# Changing a minibinder for ribosomal protein bL9, side chain by side chain

The starting design is a 74-residue minibinder with two helices joined by a loop, and it cannot be placed on its target with any confidence. That target is bL9, a protein of the large subunit of the bacterial ribosome. All structures and changes in binding described here come from computation, not measurement.

Target: MEVILIQYVDNLGAANEVVNVKNGYARNYLIPRKLAVENNGSNKKQLEERLKQARKKEAAMLAEINSVIAKLKEGPLKLGAKTGTSGKIFGSVTTLQLSRAIREQKGYEIDRKKIHISDEIKELGTYKATIDFGSGHATEVDFEVVAE

Starting design: SREEIDRLYDEMGRRYERMVRIYRRLSRIAEDNFSGSPEAQAALREMERLRAAHKRYARRVLRRIDRLDDELDQ

In silico complex, binder last:
């Protein structure tokens, strides 16, 4: 019996996949628990429409992510830091400061939890941060720590 | 018997529902943190362990159901 999966099922497949299963498994488990529907003409047409909308949504999301990346790379973010006579920074450079700088200088809201700074920042200079957009999409951006 | 087959499907369904609840909680932890963080990595490892355990269980149950079906067809 062919069924269309509504969601991921271990050993069987992902959502929107058509799989062939034993009739008892479909009728007594998959269908009553809303894990699958019968692969008939009506449900097949609904599947095709769901796949079309999912591809459209994914393309729009990717276009938006790429637009954000392009804007972030147009020029380095600038963060101010207080320094002593030695040129060393007082305090730390945080992901919160980067999140605010991205909003103020580039116009995007990016959660500080999605920002990672790998370098220990003790002096003025140029450093790198990673922004995680999720779903395997990340970019590296440059930022400049300058004297206030 | 058919009653035993019905019980096996029912138990598998209840166990799947418990697994899904735990999986969703772990998925939120993984998404709420940087993908390289210890918290996200630990959640992803536990999610895989949970899926693997349910996969083994479901295969055993389905094989038992198949044997019971064959016995009823004799």
């Amino acid at each position: 019996m062919e069924v269309i999966l509504i969601q991921y099922v271990d050993n069987l497949g992902a959502a929107n996949e058509v799989v062939n299963v034993k009739n008892g498994y479909a009728r007594n488990y998959l269908i009553p628990r809303k894990l699958a529907v019968e692969n008939n003409g009506s449900n097949k047409k609904q599947l095709e429409e769901r796949l079309k909308q999912a591809r459209k949504k994914e393309a729009a999301m990717l276009a938006e992510i790429n637009s954000v990346i392009a804007k972030l790379k147009e020029g380095p973010l600038k963060l101010g830091a207080k320094t002593g006579t030695s040129g060393k920074i007082f305090g730390s450079v945080t992901t919160l400061q980067l999140s605010r700088a991205i909003r103020e200088q580039k116009g995007y809201e990016i959660d500080r939890k999605k920002i990672h700074i790998s370098d220990e920042i003790k002096e003025l200079g140029t450093y790198k941060a990673t922004i995680d957009f999720g779903s395997g999409h990340a970019t590296e951006v440059d930022f400049e720590v300058v004297a206030e | 018997s058919r009653e035993e087959i019905d019980r096996l499907y029912d138990e598998m369904g209840r166990r799947y529902e418990r697994m899904v609840r735990i999986y969703r909680r772990l998925s939120r932890i993984a998404e709420d943190n940087f993908s390289g963080s210890p918290e996200a990595q630990a959640a992803l490892r536990e999610m895989e362990r949970l899926r693997a355990a349910h996969k083994r269980y479901a295969r055993r149950v389905l094989r038992r159901i198949d044997r019971l079906d064959d016995e009823l067809d004799q």

Each design adds substitutions to the best design so far and is compared with it. Substitutions always refer to the binder.

## Design 1: Tyr16Phe

What does Tyr16Phe, in the first helix, do?

Result: Predicted binding is about unchanged. The ring loses its hydroxyl, and the binder's placement is as uncertain as before. The starting design stays.

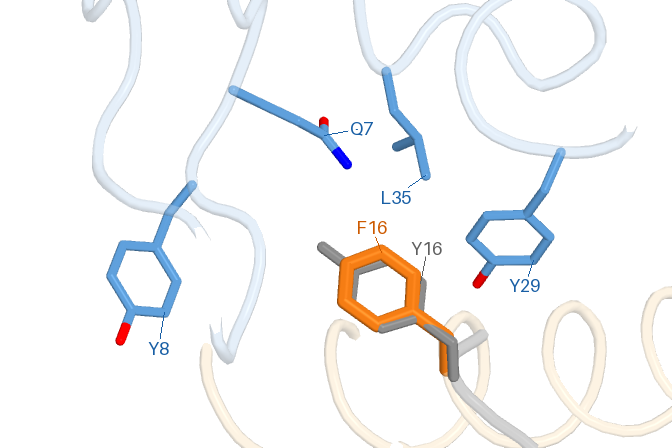
Tyr16Phe with target Gln7, Tyr8, Tyr29 and Leu35, showing the old side chain in gray, the new one in orange and target residues in blue. In every panel, a dashed line is a polar contact in that particular model; the description keeps to bonds found in a majority of the models.

## Design 2: Met12Gln, Gly13Leu, Arg51Tyr

How do Met12Gln and Gly13Leu in the first helix fare with Arg51Tyr in the second?

Result: The design ranks lower and is dropped. Neither version has a reliable position on the target, so contacts cannot explain the difference.

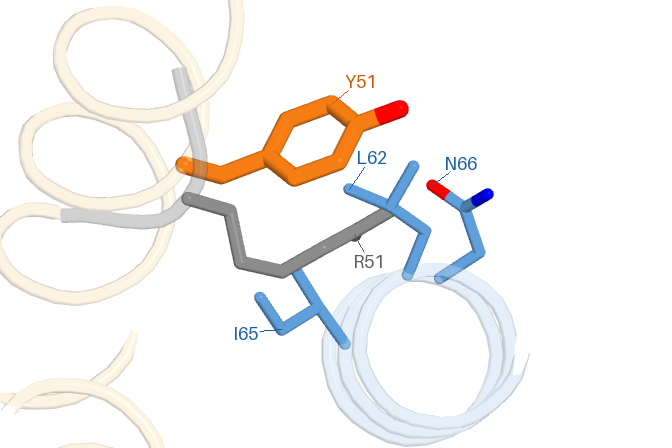
Arg51Tyr with target Leu62, Ile65 and Asn66, the old binder laid onto the new pose.

## Design 3: Glu17Asp, Phe34Leu, Ala58Tyr

What comes of combining Glu17Asp in the first helix, Phe34Leu in the loop and Ala58Tyr in the second helix?

Result: The set is predicted to impair binding and is not kept. Placement remains uncertain, and no single substitution can be blamed.

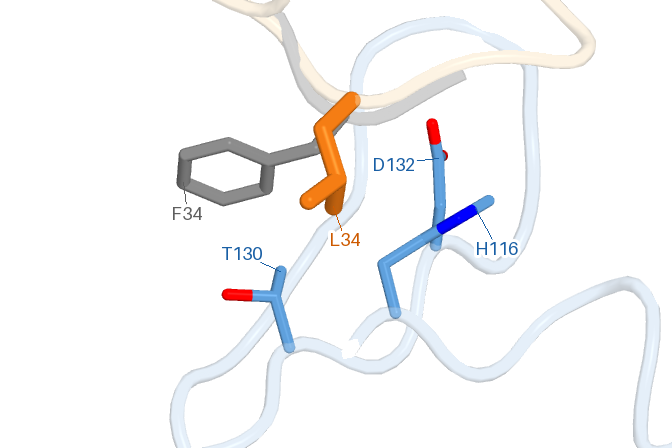
Phe34Leu with target His116, Thr130 and Asp132, the old binder laid onto the new pose.

## Design 4: Tyr16His

What happens with Tyr16His?

Result: This substitution is predicted to improve binding greatly, giving a new best design so far. The binder now takes a definite position, with His16 hydrogen bonding to target Gln7 and resting against target Leu35.

Histidine's ring is smaller than those of tyrosine and phenylalanine and carries nitrogens that can hydrogen bond. It plausibly suits a spot with a polar amide on one hand and a hydrophobic side chain on the other.

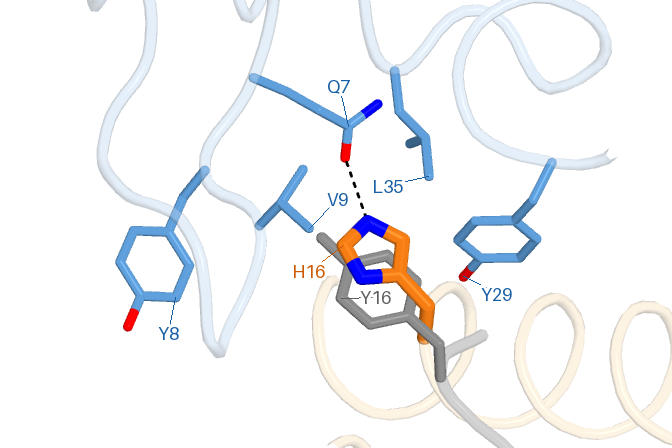
Tyr16His with target Gln7, Tyr8, Val9, Tyr29 and Leu35.

## Design 5: Met12Ile, Arg14Lys, Arg59Met

How does the binder respond to Met12Ile and Arg14Lys in the first helix plus Arg59Met in the second?

Result: It ranks far lower, and the set is discarded. Met12 lay against target Tyr29, Arg14 grazed target Arg33, and Arg59 hydrogen bonded to target Asn11. Now the placement is uncertain again. Branched isoleucine may fit the tyrosine poorly, and methionine cannot replace arginine's hydrogen bond, but these effects are not separated.

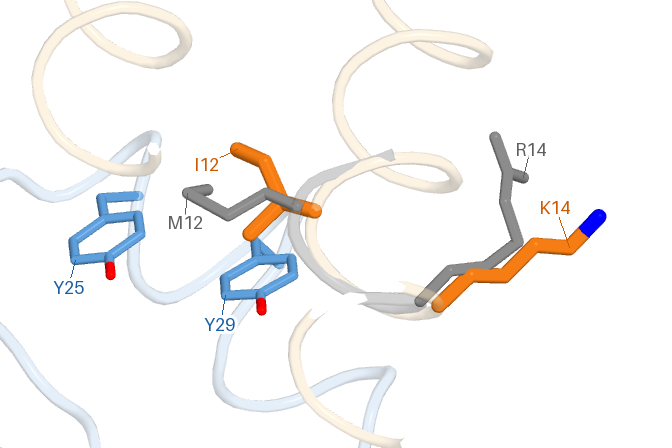
Met12Ile and Arg14Lys with target Tyr25 and Tyr29.

## Design 6: Phe34Trp

What does the larger ring of Phe34Trp do in the loop?

Result: The ranking hardly moves, so Phe34 stays. Both residues make a backbone-to-backbone hydrogen bond with target Lys113 and nestle against target Lys114, His116 and Asp132. Tryptophan gives up the contact with target Thr130, and binder Asn33 loses a backbone hydrogen bond to Lys114. This patch seems to accept either ring.

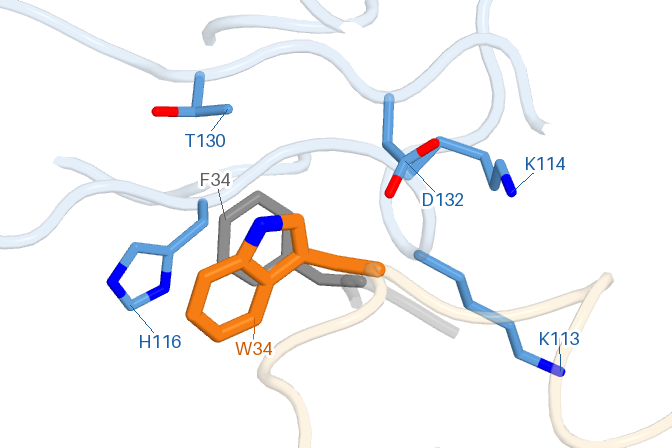
Phe34Trp with target Lys113, Lys114, His116, Thr130 and Asp132.

## Design 7: Arg51Glu

What follows from the charge reversal Arg51Glu in the second helix?

Result: It is predicted to impair binding severely and is dropped. Arg51 lay against the ring of target Tyr8, whereas the glutamate version has no dependable placement. Glutamate offers less surface to the ring, and its negative charge may be repelled by nearby target Asp10.

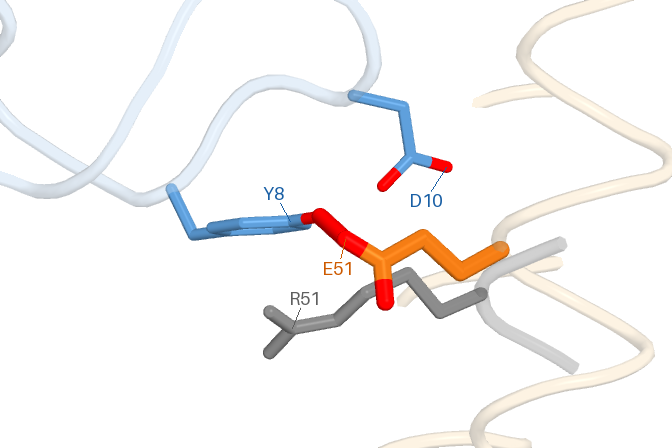
Arg51Glu with target Tyr8 and Asp10.

## Design 8: His16Asn

How does His16Asn, exchanging a ring for an amide, turn out?

Result: The design ranks far lower, and His16 stays. The well-defined arrangement, with histidine touching target Gln7 and Leu35, is gone. Asparagine can also hydrogen bond, so polarity alone appears insufficient: the ring's reach and flat surface probably matter too.

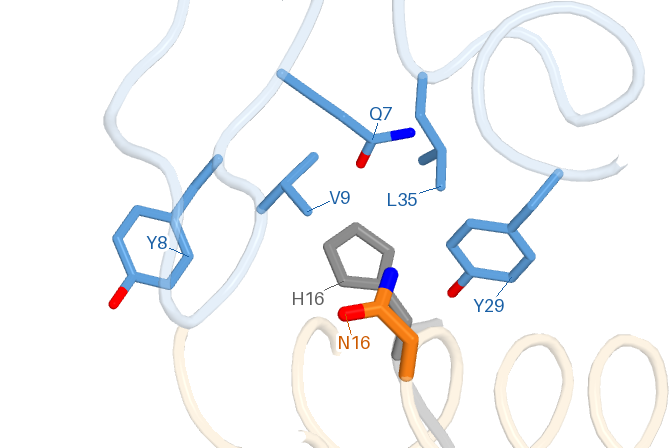
His16Asn with target Gln7, Tyr8, Val9, Tyr29 and Leu35.

## Design 9: Glu46Arg

What is the effect of Glu46Arg, a charge reversal in the second helix?

Result: Predicted binding stays about level, and the substitution is not adopted. Neither side chain makes a lasting contact with the target.

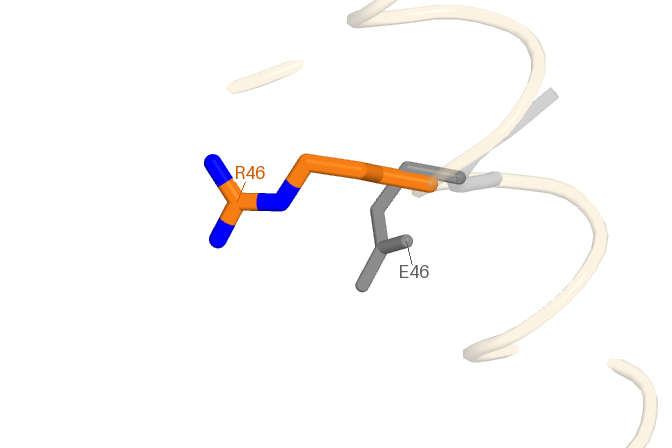
Glu46Arg, with no target residue close enough to draw.

## Design 10: Arg24Lys, Phe34Trp, Ala58Ser

How do Arg24Lys in the first helix, Phe34Trp in the loop and Ala58Ser in the second helix behave together?

Result: They are predicted to improve binding, and all are carried forward. Ala58 only brushed target Asn11, while the hydroxyl-bearing Ser58 hydrogen bonds to it. Binder Lys55 also gains a backbone hydrogen bond to Asn11, though binder His54 loses contact with target Asp10. Trp34 brings the same loop changes as in design 6, and position 24 has no steady target contact before or after.

The added bonding to Asn11 is a plausible explanation, especially as Phe34Trp alone made little difference. Still, no design isolates Ala58Ser or Arg24Lys, so the credit belongs to the set.

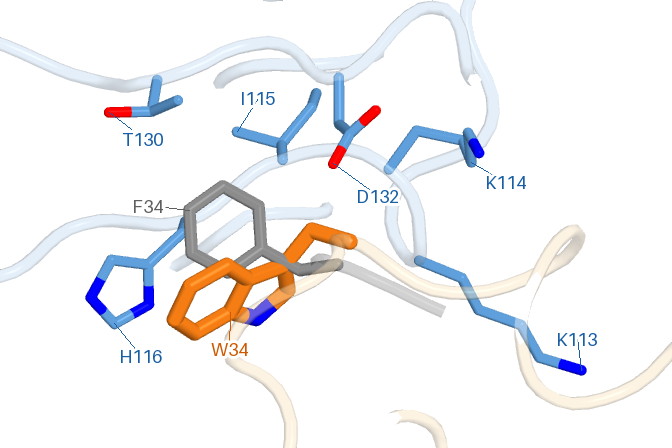
Phe34Trp with target Lys113, Lys114, Ile115, His116, Thr130 and Asp132.

## Design 11: His16Pro

What does His16Pro do in the middle of the first helix?

Result: Binding is predicted to be badly impaired, so His16 is retained. The binder no longer has a clear position. Proline cannot reproduce histidine's side-chain hydrogen bond to target Gln7, and it may also distort the helix that faces target Leu35.

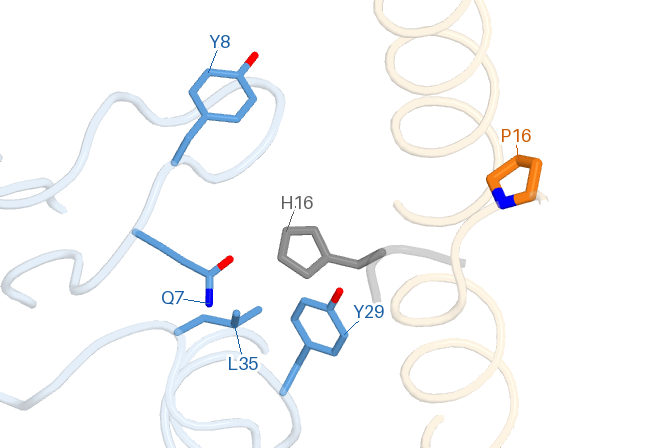
His16Pro with target Gln7, Tyr8, Tyr29 and Leu35, the variant laid onto the earlier design's pose.

## Design 12: Glu17Asp, Lys55Trp, Asp66Glu

What happens when Glu17Asp in the first helix joins Lys55Trp and Asp66Glu in the second?

Result: The combination ranks far lower and is set aside. Both acid swaps keep their salt bridges, position 17 to target Arg33 and position 66 to target Lys22. Trp55 still touches and hydrogen bonds to target Asn11, but lacks lysine's contact with target Asp10 and its backbone bond to Asn11. Binder Arg59 also loses its hydrogen bond to Asn11. A bulky ring may disturb this polar cluster, although the acid swaps could contribute.

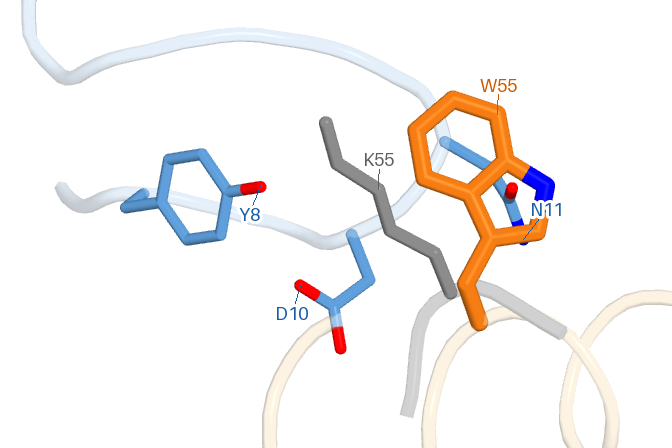
Lys55Trp with target Tyr8, Asp10 and Asn11.

## Design 13: Leu62Ile

Does the side chain's branch point matter in Leu62Ile, on the second helix?

Result: The two rank about equally, and Leu62 remains. Each sits against target Tyr25, whose ring seems content with either hydrophobic shape.

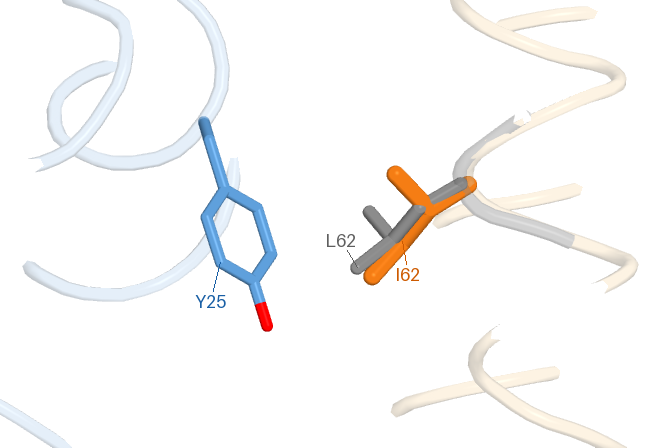
Leu62Ile with target Tyr25.

## Design 14: Glu31Gln, Asn33Ile, Arg59Ile

How do Glu31Gln at the end of the first helix, Asn33Ile in the loop and Arg59Ile in the second helix fare?

Result: Together they are predicted to impair binding sharply, and none is kept. Glu31 made a backbone hydrogen bond to target Lys114, Asn33 lightly touched target Lys113 and Lys114, and Arg59 hydrogen bonded to target Asn11. The variant cannot be placed reliably. As in design 5, a nonpolar residue replaces Arg59, which suggests that its hydrogen bond matters, but other substitutions come along both times.

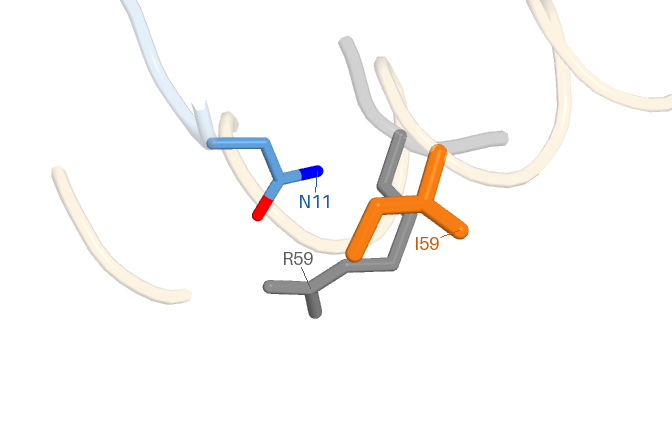
Arg59Ile with target Asn11.

## Design 15: Arg51Gly

What does removing a side chain with Arg51Gly do?

Result: The design ranks lower, so Arg51 stays. The contact with target Tyr8 disappears, and glycine only skims target Asp10. Over in the loop, binder Trp34 loses its packing against target Lys114. Since glycine also falls short, arginine probably contributes useful surface at Tyr8, beyond avoiding glutamate's charge. Glycine may loosen the helix as well.

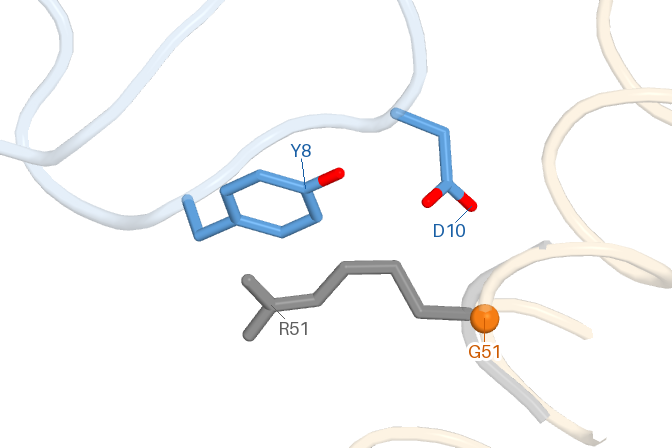
Arg51Gly with target Tyr8 and Asp10.

## Design 16: Gly13Ala

What comes of adding a methyl group to the first helix with Gly13Ala?

Result: The substitution is predicted to impair binding and is left out. Gly13 made only slight contact with target Tyr29 and Arg33. Ala13 presses against Arg33, and the salt bridge between that arginine and binder Glu17 is lost. Alanine usually suits a helix better than glycine, but here the empty space may be what lets Arg33 reach its partner.

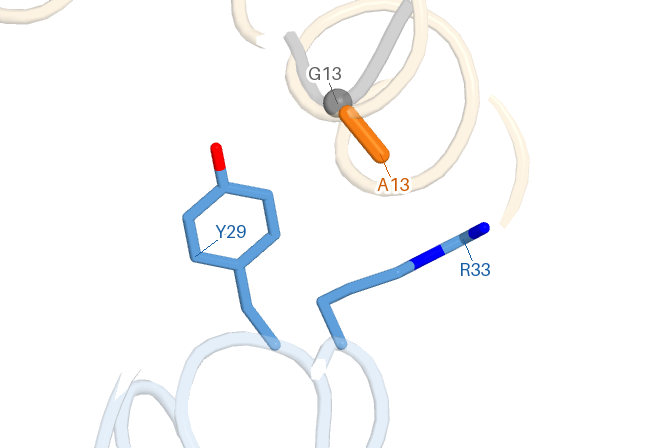
Gly13Ala with target Tyr29 and Arg33.

## Design 17: Leu44Arg

How does Leu44Arg, placing a charge early in the second helix, turn out?

Result: It ranks higher and becomes the best design so far. Neither leucine nor arginine touches the target consistently, so the contacts do not explain the gain.

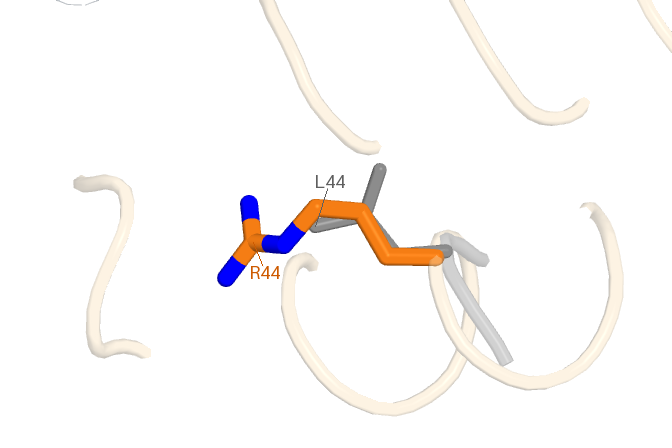
Leu44Arg, with no target residue close enough to draw.

## Design 18: Glu46Arg

What does Glu46Arg do on this background?

Result: Here it is predicted to improve binding, and it is kept. Position 46 still has no lasting target contact, leaving the reason unclear. The same substitution made little difference in design 9, so its effect may depend on those adopted since.

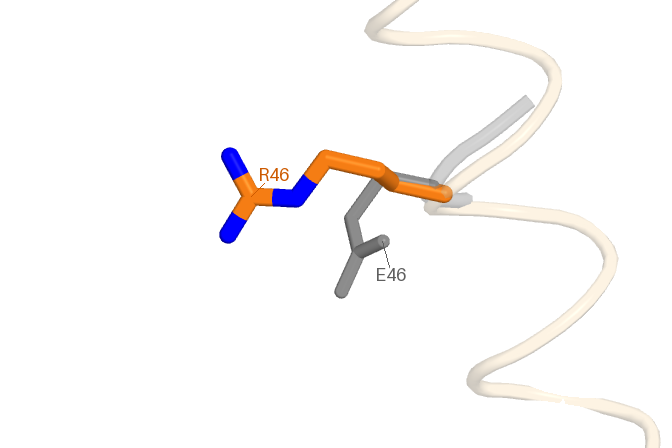
Glu46Arg, with no target residue close enough to draw.

## The best design overall

Design 18 carries Tyr16His, Arg24Lys, Phe34Trp, Leu44Arg, Glu46Arg and Ala58Ser. It ranks far higher than the starting design, and its interface is predicted with confidence.

Final design: SREEIDRLYDEMGRRHERMVRIYKRLSRIAEDNWSGSPEAQAARRRMERLRAAHKRYSRRVLRRIDRLDDELDQ

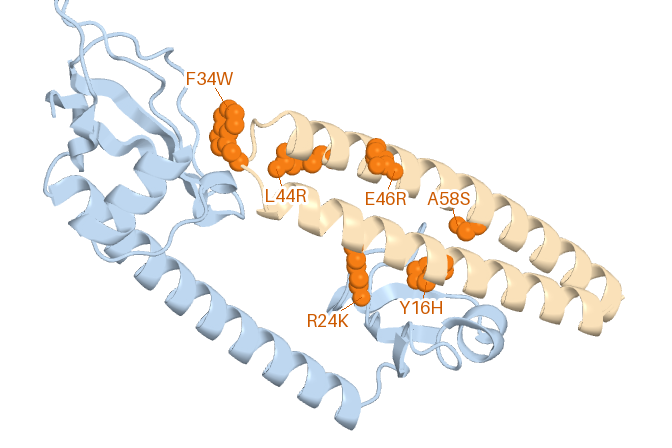
The final complex, with the target in pale blue, the binder in pale orange and side chains that differ from the start as orange spheres.

## What this target wants from a binder

On the first helix, the predictions most clearly favor histidine at position 16, bridging target Gln7 and Leu35. They also favor glycine at 13, apparently leaving room for the salt bridge from Glu17 to target Arg33. In the final model, binder Asp10 pairs with that arginine too, while binder Tyr9, Met12 and Met19 supply hydrophobic surface for target Tyr25, Tyr29 and Tyr8. Positions 9, 10 and 19 were never varied.

On the second helix, they favor arginine at 51 against target Tyr8, and either leucine or isoleucine at 62 against target Tyr25. Binder Lys55, Ser58 and Arg59 hydrogen bond to target Asn11, and Asp66 pairs with target Lys22. Polar side chains around Asn11 look preferable, though that evidence comes from combined substitutions.

In the loop, either phenylalanine or tryptophan at 34 suits the patch at target Lys113, Lys114 and His116. Binder Glu31 and Ser35 flank it with hydrogen bonds to target Lys114 and Asp132. Arginines at 44 and 46 are favored for reasons the contacts do not reveal.

The predictions argue against tyrosine, phenylalanine, asparagine or proline at 16, glutamate or glycine at 51, and even a methyl group at 13. More tentatively, they discourage a bulky ring at 55 and a nonpolar side chain at 59.